Nanobody substitutions against a bacterial HD domain-containing protein

A helical methionine lay at the centre of this site on a bacterial HD domain-containing protein, where CDR1 and CDR3 of the starting nanobody converged. All structures and binding changes described here were predicted by computer, and none was measured experimentally.

Target: MTINDWQHRFDVWIRHHFNHADAAHDVSHFRRVWKTAQTLMQGQQVDALVILTACYFHDIVSLPKNHPQRHLSSVMAAQKTADVLGKDFPDYPQNAIPAVCHAIEAHSFSAGIAAQTLEAKIVQDADRLESLGAIGLARVFAVSGSLGVALFDGDDPFAAQRELDDRAYALDHFRCKLLKLPATMQTEKGRELARSNADFLVHYMAKLSAELQGDFQHIDDDVLRRFGSYAL

Starting nanobody: EVQLVESGGGLVQPGGSLTLSCAASGFTFSPSLMAWYRQAPGKKRELVAGILSIGYALYMDSVKGRFTISRDNAKNSVYLQMNSLRAEDTAVYYCAAFDLDGDTITAYWGQGTLVTVSS

The two are predicted to dock like this:
Amino acid sequence: MTINDWQHRFDVWIRHHFNHADAAHDVSHFRRVWKTAQTLMQGQQVDALVILTACYFHDIVSLPKNHPQRHLSSVMAAQKTADVLGKDFPDYPQNAIPAVCHAIEAHSFSAGIAAQTLEAKIVQDADRLESLGAIGLARVFAVSGSLGVALFDGDDPFAAQRELDDRAYALDHFRCKLLKLPATMQTEKGRELARSNADFLVHYMAKLSAELQGDFQHIDDDVLRRFGSYAL
Amino acid sequence: EVQLVESGGGLVQPGGSLTLSCAASGFTFSPSLMAWYRQAPGKKRELVAGILSIGYALYMDSVKGRFTISRDNAKNSVYLQMNSLRAEDTAVYYCAAFDLDGDTITAYWGQGTLVTVSS
């Protein structure tokens, strides 16, 4: 059975088991993570089936932030994945399941489990890249909007005279977390892509700064210089 | 109903070893995620080690290489072998079981067993 055959079977399984949630967005997320992982895999000695499986199943258990066992989200996702592979995919290579479980449990930084395999590192990098670039830009404002968080501080958008607070301002989240992500990447190619897509976010900040000053034709070069090294 | 009973705690010198045991009853043991947590005085309860239904084990970094979690599904038991013990390992150790039923996680906790590492 080919990687494409496995991908199709996993896509069908996810669509059937998440069709009553907001799963259309989640399915698209899994497909993008897999596409990104394929880029990170080029030239690497890795088990592609392990990576594919982890990309599709890494978020099938996601507990709310205030849940008492929130720290177990990725571990429970690994357990559920092992159960699904044993029950619904009896032809899945049984010797690959421990590596899949590791990649899933390690994908979330909040679990406190370091990625120990190149497969797990690739999955983690591919998932984190969803927070950067054009996709990341759209997601930060969509999530902030659903939580009632303001776009930015109209009087001090870049927190020159205050502490950052991304619970109050969506733009603060760029410096609180997103611009720190390139340094967290586990693969060289993942860091390269993360830097490129973090640069896009800094460019957005520079454009926003210019527009807030009434200049809709240019960017604020001082913002580019200030945040372009991700020195926060 | 559901019972998790820890044993094996005690006083041990630094560098020593202990084996903790947890006997489980009143729930379906084989598919459960089993774990050991610990709580030092004045600190939050923290995950030490976990073991998936398929036997895959995971560890917090501070105990990795020193502690080994295992399970015996036939005896409904989970174990924590603790080697090279340090003073900072002093805590009450809790056995925990976690069942996922649909979208709900049910947690079961033991009463705890005290481990004291002291010269």

Numbering runs sequentially along each chain, without an antibody scheme. In the starting design, binder L33, F98 and I105 surrounded that methionine, target M76. Framework Y37 hydrogen-bonded to target H71. In CDR2, L52 lay against target A78, Q79 and C101, while Y56 and L58 flanked target E105. Each mutant was made from, and compared with, the best design at that point, called the reference.

1. L58→R + L100→M ranked far lower than the starting design. Binder L58 had rested on target V75 and E105, and L100 on target K80. Arginine might have paired with the glutamate but would suit the valine poorly. The mutant could not be placed reliably, and the two effects were not separable.

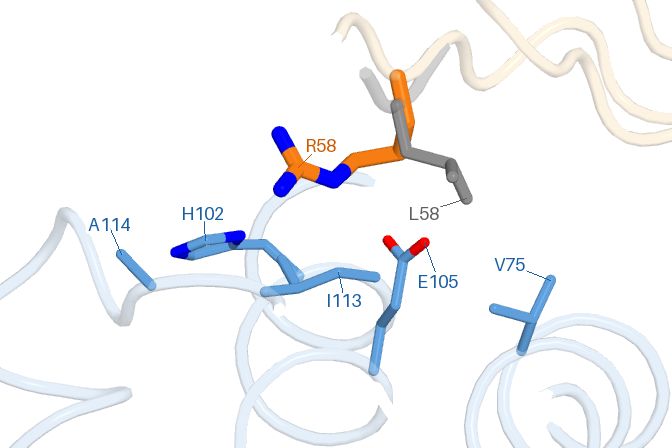
L58→R near target V75, E105 and I113, with the old side chain gray, the new one orange and target residues blue. In every panel, a dashed line is a polar contact in that particular model; the discussion ignores those that don't recur across predictions.

2. F98→W + I105→H made predicted binding much weaker. Binder F98 had covered target Q69, L72 and M76, and I105 had met target L63 and M76. A larger ring or a polar histidine may have fitted this mostly nonpolar patch badly, but the new arrangement was too uncertain to tell.

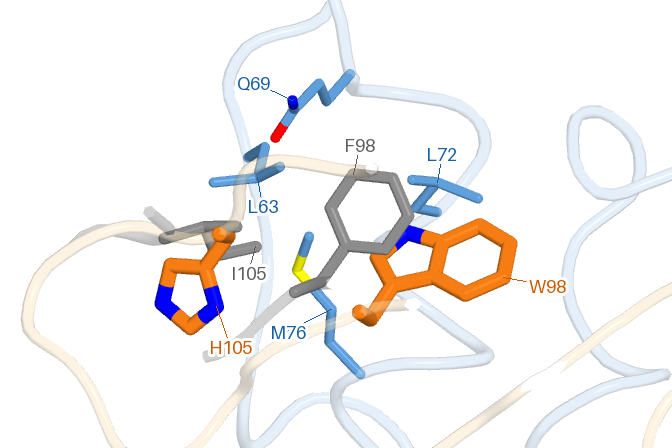
F98→W + I105→H with target L63, Q69, L72 and M76.

3. L100→I ranked far lower. The binder's leucine had leaned on target K80, and no dependable binding position emerged for the mutant. Isoleucine keeps the size and nonpolar character but branches nearer the backbone, so it may have disturbed the shape of CDR3.

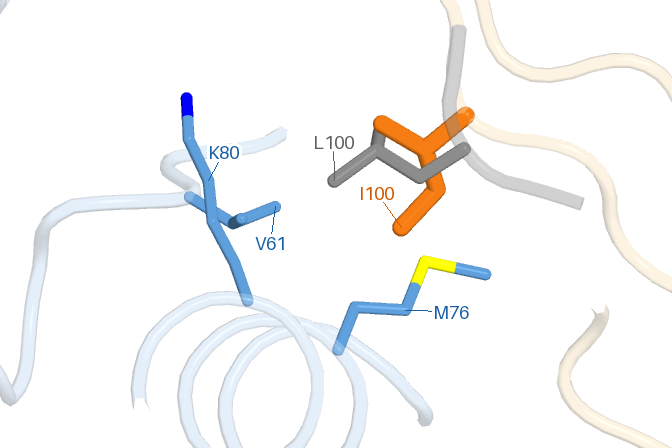
L100→I beside target V61, M76 and K80.

4. With S53→T + Y56→W, predicted binding was much weaker. The backbone of binder S53 had hydrogen-bonded to target Q79, while Y56 lay across target P98, C101 and H102 and bonded to E105. Tryptophan is bulkier and lacks the hydroxyl, a possible cause, though the poorly defined complex left either substitution suspect.

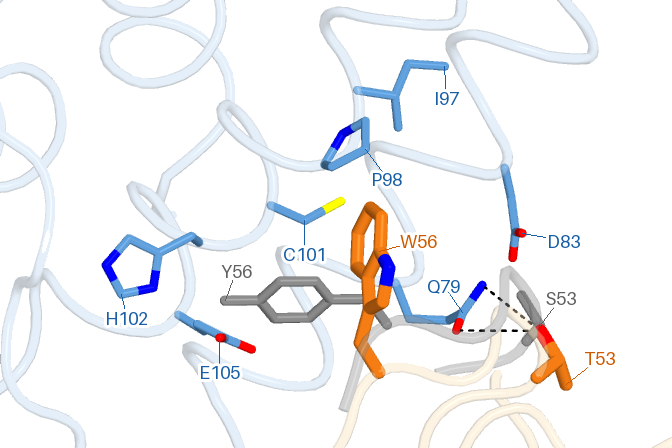
S53→T + Y56→W among target Q79, P98, C101, H102 and E105.

5. L33→I + F98→M also ranked far lower. Binder L33 had touched target V75 and M76, sharing the latter with F98. Both replacements were nonpolar, yet the nanobody no longer docked convincingly, suggesting that shape mattered at one or both positions.

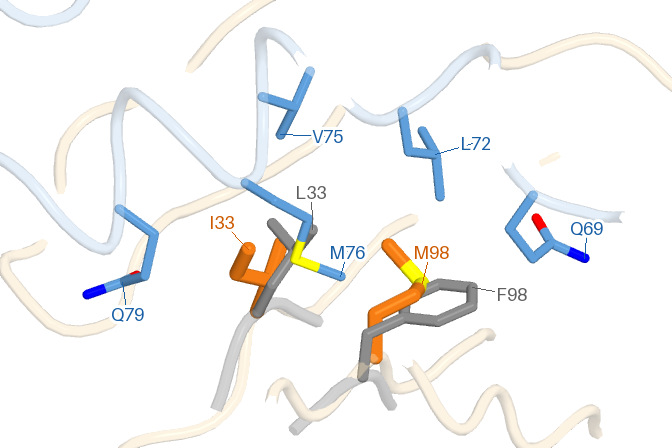
L33→I + F98→M around target Q69, L72, V75 and M76.

6. Y56→P weakened predicted binding sharply. Proline removed the aromatic ring that had covered target P98, C101 and H102 and had no donor to offer target E105. It also constrains the backbone. Any of these could account for the drop, as the new contacts were unresolved.

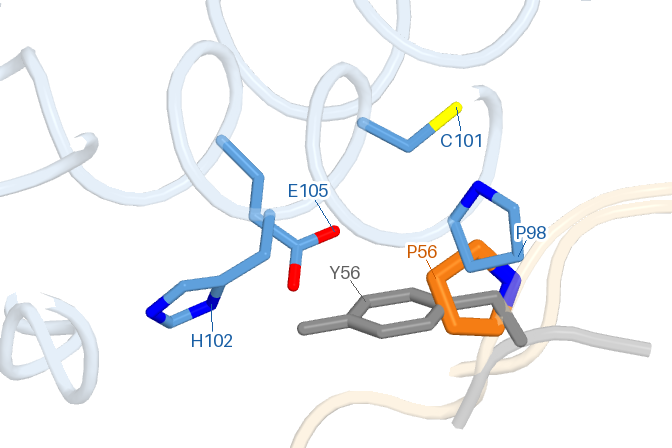
Y56→P facing target P98, C101, H102 and E105.

7. The L52→H + D99→T mutant ranked lower. Binder L52 had nestled among target A78, Q79 and C101, whereas D99 had no consistent partner on the target. A polar ring in that largely nonpolar spot was a plausible cost, but without a trustworthy complex, an effect on CDR3 remained possible.

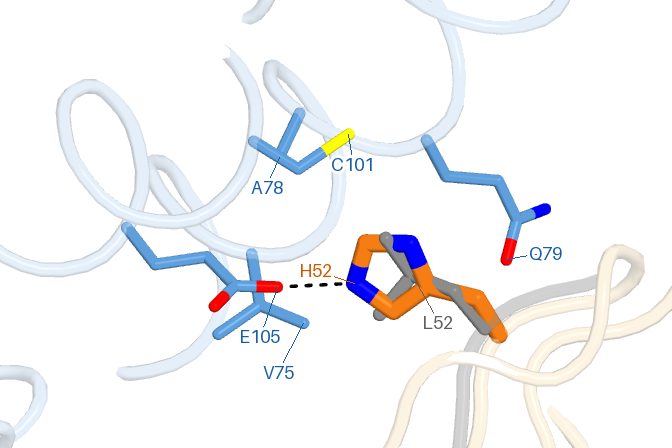
L52→H near target A78, Q79 and C101.

8. L33→W + F98→R gave much weaker predicted binding, leaving the starting design as the reference. Both original side chains had bordered target M76. Added bulk at 33 and a charge at 98 probably suited that nonpolar surface poorly, although the mutant's placement was uncertain.

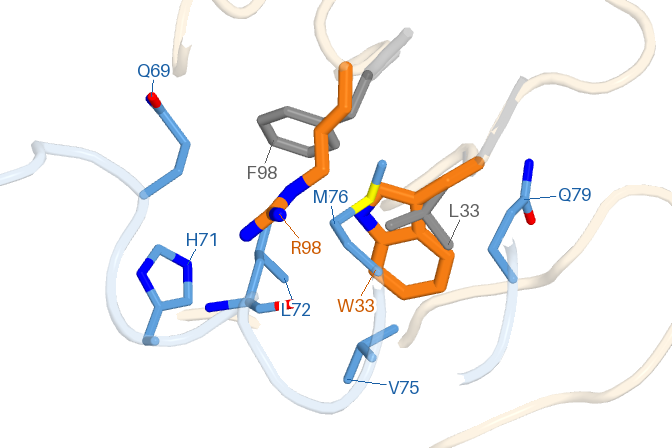
L33→W + F98→R, laid onto the earlier design's pose, with target Q69, L72, V75 and M76.

9. L58→F ranked higher and became the reference. Phenylalanine kept the leucine's contacts with target V75 and E105 and extended to I113. Binder framework L47 also came against target H71. The broader ring appeared to bridge the target's valine and isoleucine, covering more nonpolar surface.

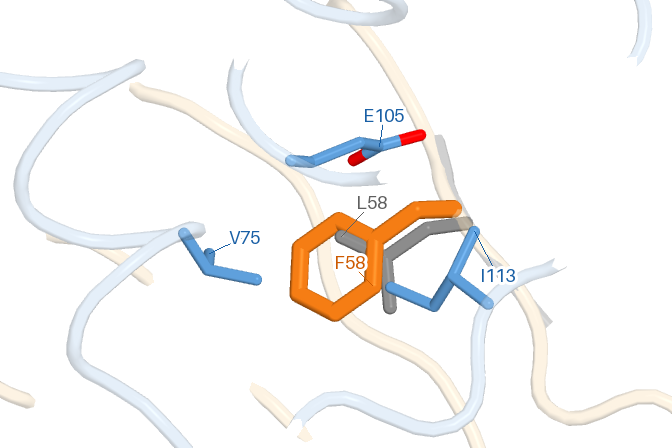
L58→F with target V75, E105 and I113.

10. S30→G + I105→V strengthened predicted binding, and both were carried forward. Binder V105 retained target L63 and M76 and added H67. Binder L100 moved from target M76 and K80 to V61, and F98 regained its starting contact with M76. The shorter valine may have let CDR3 settle differently. Position 30 had no steady contact before or after, but glycine could have helped indirectly.

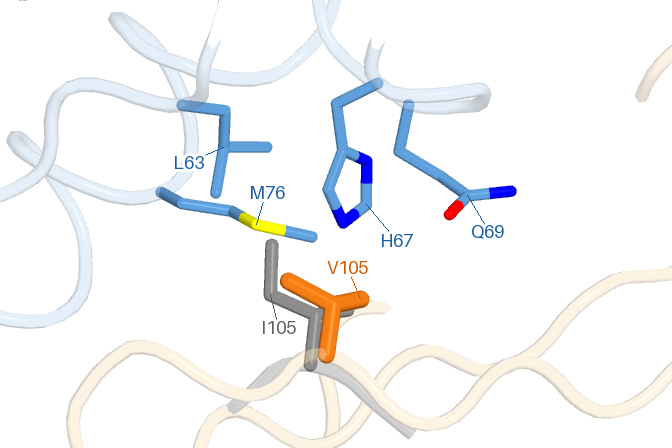
I105→V beside target L63, H67 and M76.

11. L33→I + S53→G ranked lower. Binder I33 still met target V75 and M76 and also reached Q79, while G53 preserved the backbone hydrogen bond to Q79. The losses lay elsewhere: binder P31's backbone bond to Q79, M60's contact with target I113 and L100's with target V61. That spread suggested a shift in how the nanobody sat.

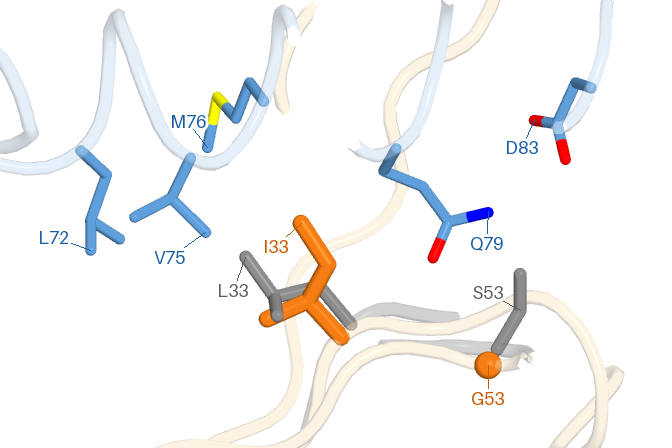
L33→I + S53→G near target V75, M76 and Q79.

12. Predicted binding was weaker with S32→L + I54→F. Binder position 32 gave up a glancing contact with target Q79. F54 stayed on target A82, as isoleucine had, but neighbouring L52 parted from target C101. The ring may have displaced CDR2, though it was not tested alone.

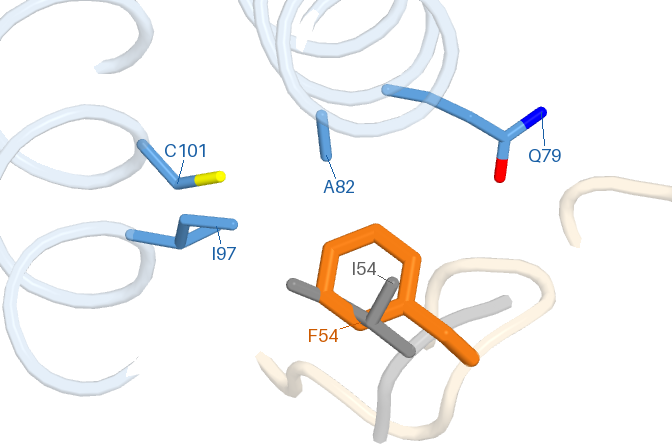
I54→F with target Q79, A82, I97 and C101.

13. A107→L ranked far lower. The binder's alanine had only grazed target Q69. Leucine pressed against it, while binder F98 lost Q69 and the hydrogen bonds from P31 to target Q79 and Y37 to target H71 disappeared. The extra bulk seemed to tilt the interface, and new contacts from binder L33 and I54 did not compensate.

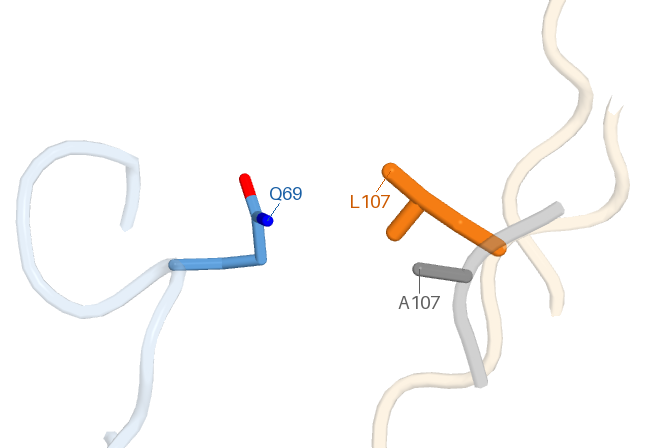
A107→L next to target Q69.

14. D99→Y + V105→I left predicted binding essentially unchanged and was not adopted. Binder Y99, like aspartate, found no steady partner. With isoleucine back at 105, the contact with target H67 went, as did those of binder F98 with M76 and L100 with V61. These losses did not explain the level result, and they cautioned against crediting valine alone for mutant 10.

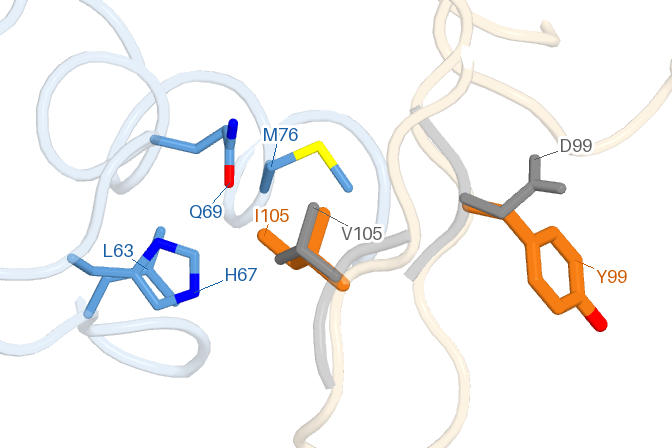
D99→Y + V105→I with target L63, H67, Q69 and M76.

15. Y56→H ranked higher, giving a new reference. Histidine kept the packing on target P98, C101 and H102 and the hydrogen bond to E105, but lost tyrosine's bond to H102 and its packing against E105. Binder F58 re-established contact with E105, and framework K64 reached target Q116. A smaller ring that could still donate a hydrogen bond may have let this edge sit closer.

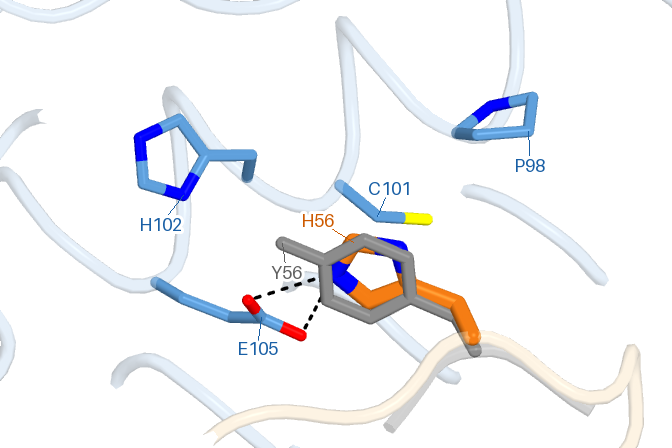
Y56→H facing target P98, C101, H102 and E105.

16. L100→Y ranked about level with the reference, so leucine stayed. Tyrosine maintained the contact with target V61 and added M76, with no evident benefit. In this background the position apparently had room for an aromatic ring.

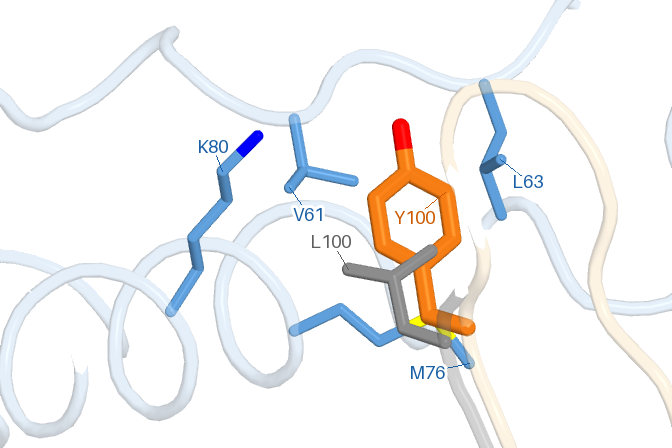
L100→Y among target V61, L63, M76 and K80.

17. H56→T + F58→L made predicted binding much weaker. Binder T56 merely brushed target P98 and E105, without the hydrogen bond, and L58 kept target V75 and I113 but lost E105. Framework M60 and K64 left target I113 and Q116, although S53 and I54 gained contacts with target Q79 and I97. Removing both rings probably loosened the hold around E105, with each one's share unknown.

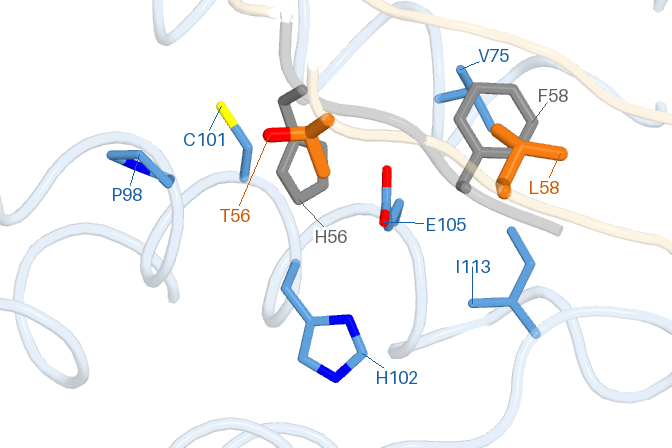
H56→T + F58→L near target V75, P98, E105 and I113.

The best design was mutant 15, which carried S30→G + Y56→H + L58→F + I105→V and ranked far higher than the start, with a confidently predicted interface.

Final nanobody: EVQLVESGGGLVQPGGSLTLSCAASGFTFGPSLMAWYRQAPGKKRELVAGILSIGHAFYMDSVKGRFTISRDNAKNSVYLQMNSLRAEDTAVYYCAAFDLDGDTVTAYWGQGTLVTVSS

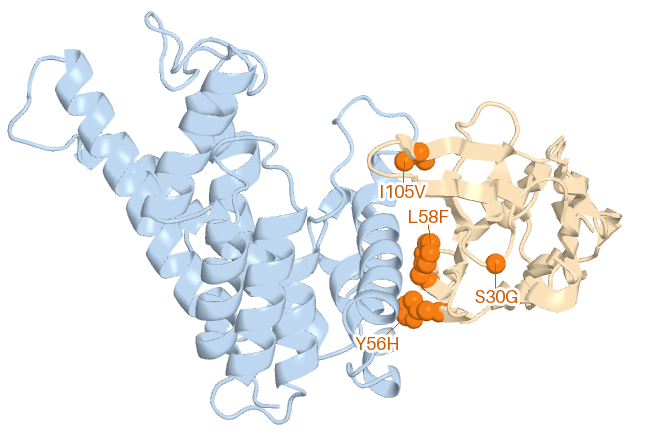
The final complex, with the target pale blue, the binder pale orange and side chains that differ from the start as orange spheres.

The predictions favored a pair of CDR2 rings around target E105: histidine at binder 56 to hydrogen-bond with it, and phenylalanine at 58 to span target V75 and I113. Around target M76 they favored nonpolar L33 and F98 with valine or isoleucine at 105, while L52 and I54 covered target A78, C101 and A82. Support for these came from contacts and paired substitutions only. The best design also kept hydrogen bonds from Y37 to target H71 and from the P31 and S53 backbones to target Q79. Binder position 100 accepted leucine or, in the final background, tyrosine. The clearest things to avoid were proline at 56, leucine's bulk at 107 and, at least in the starting design, isoleucine at 100.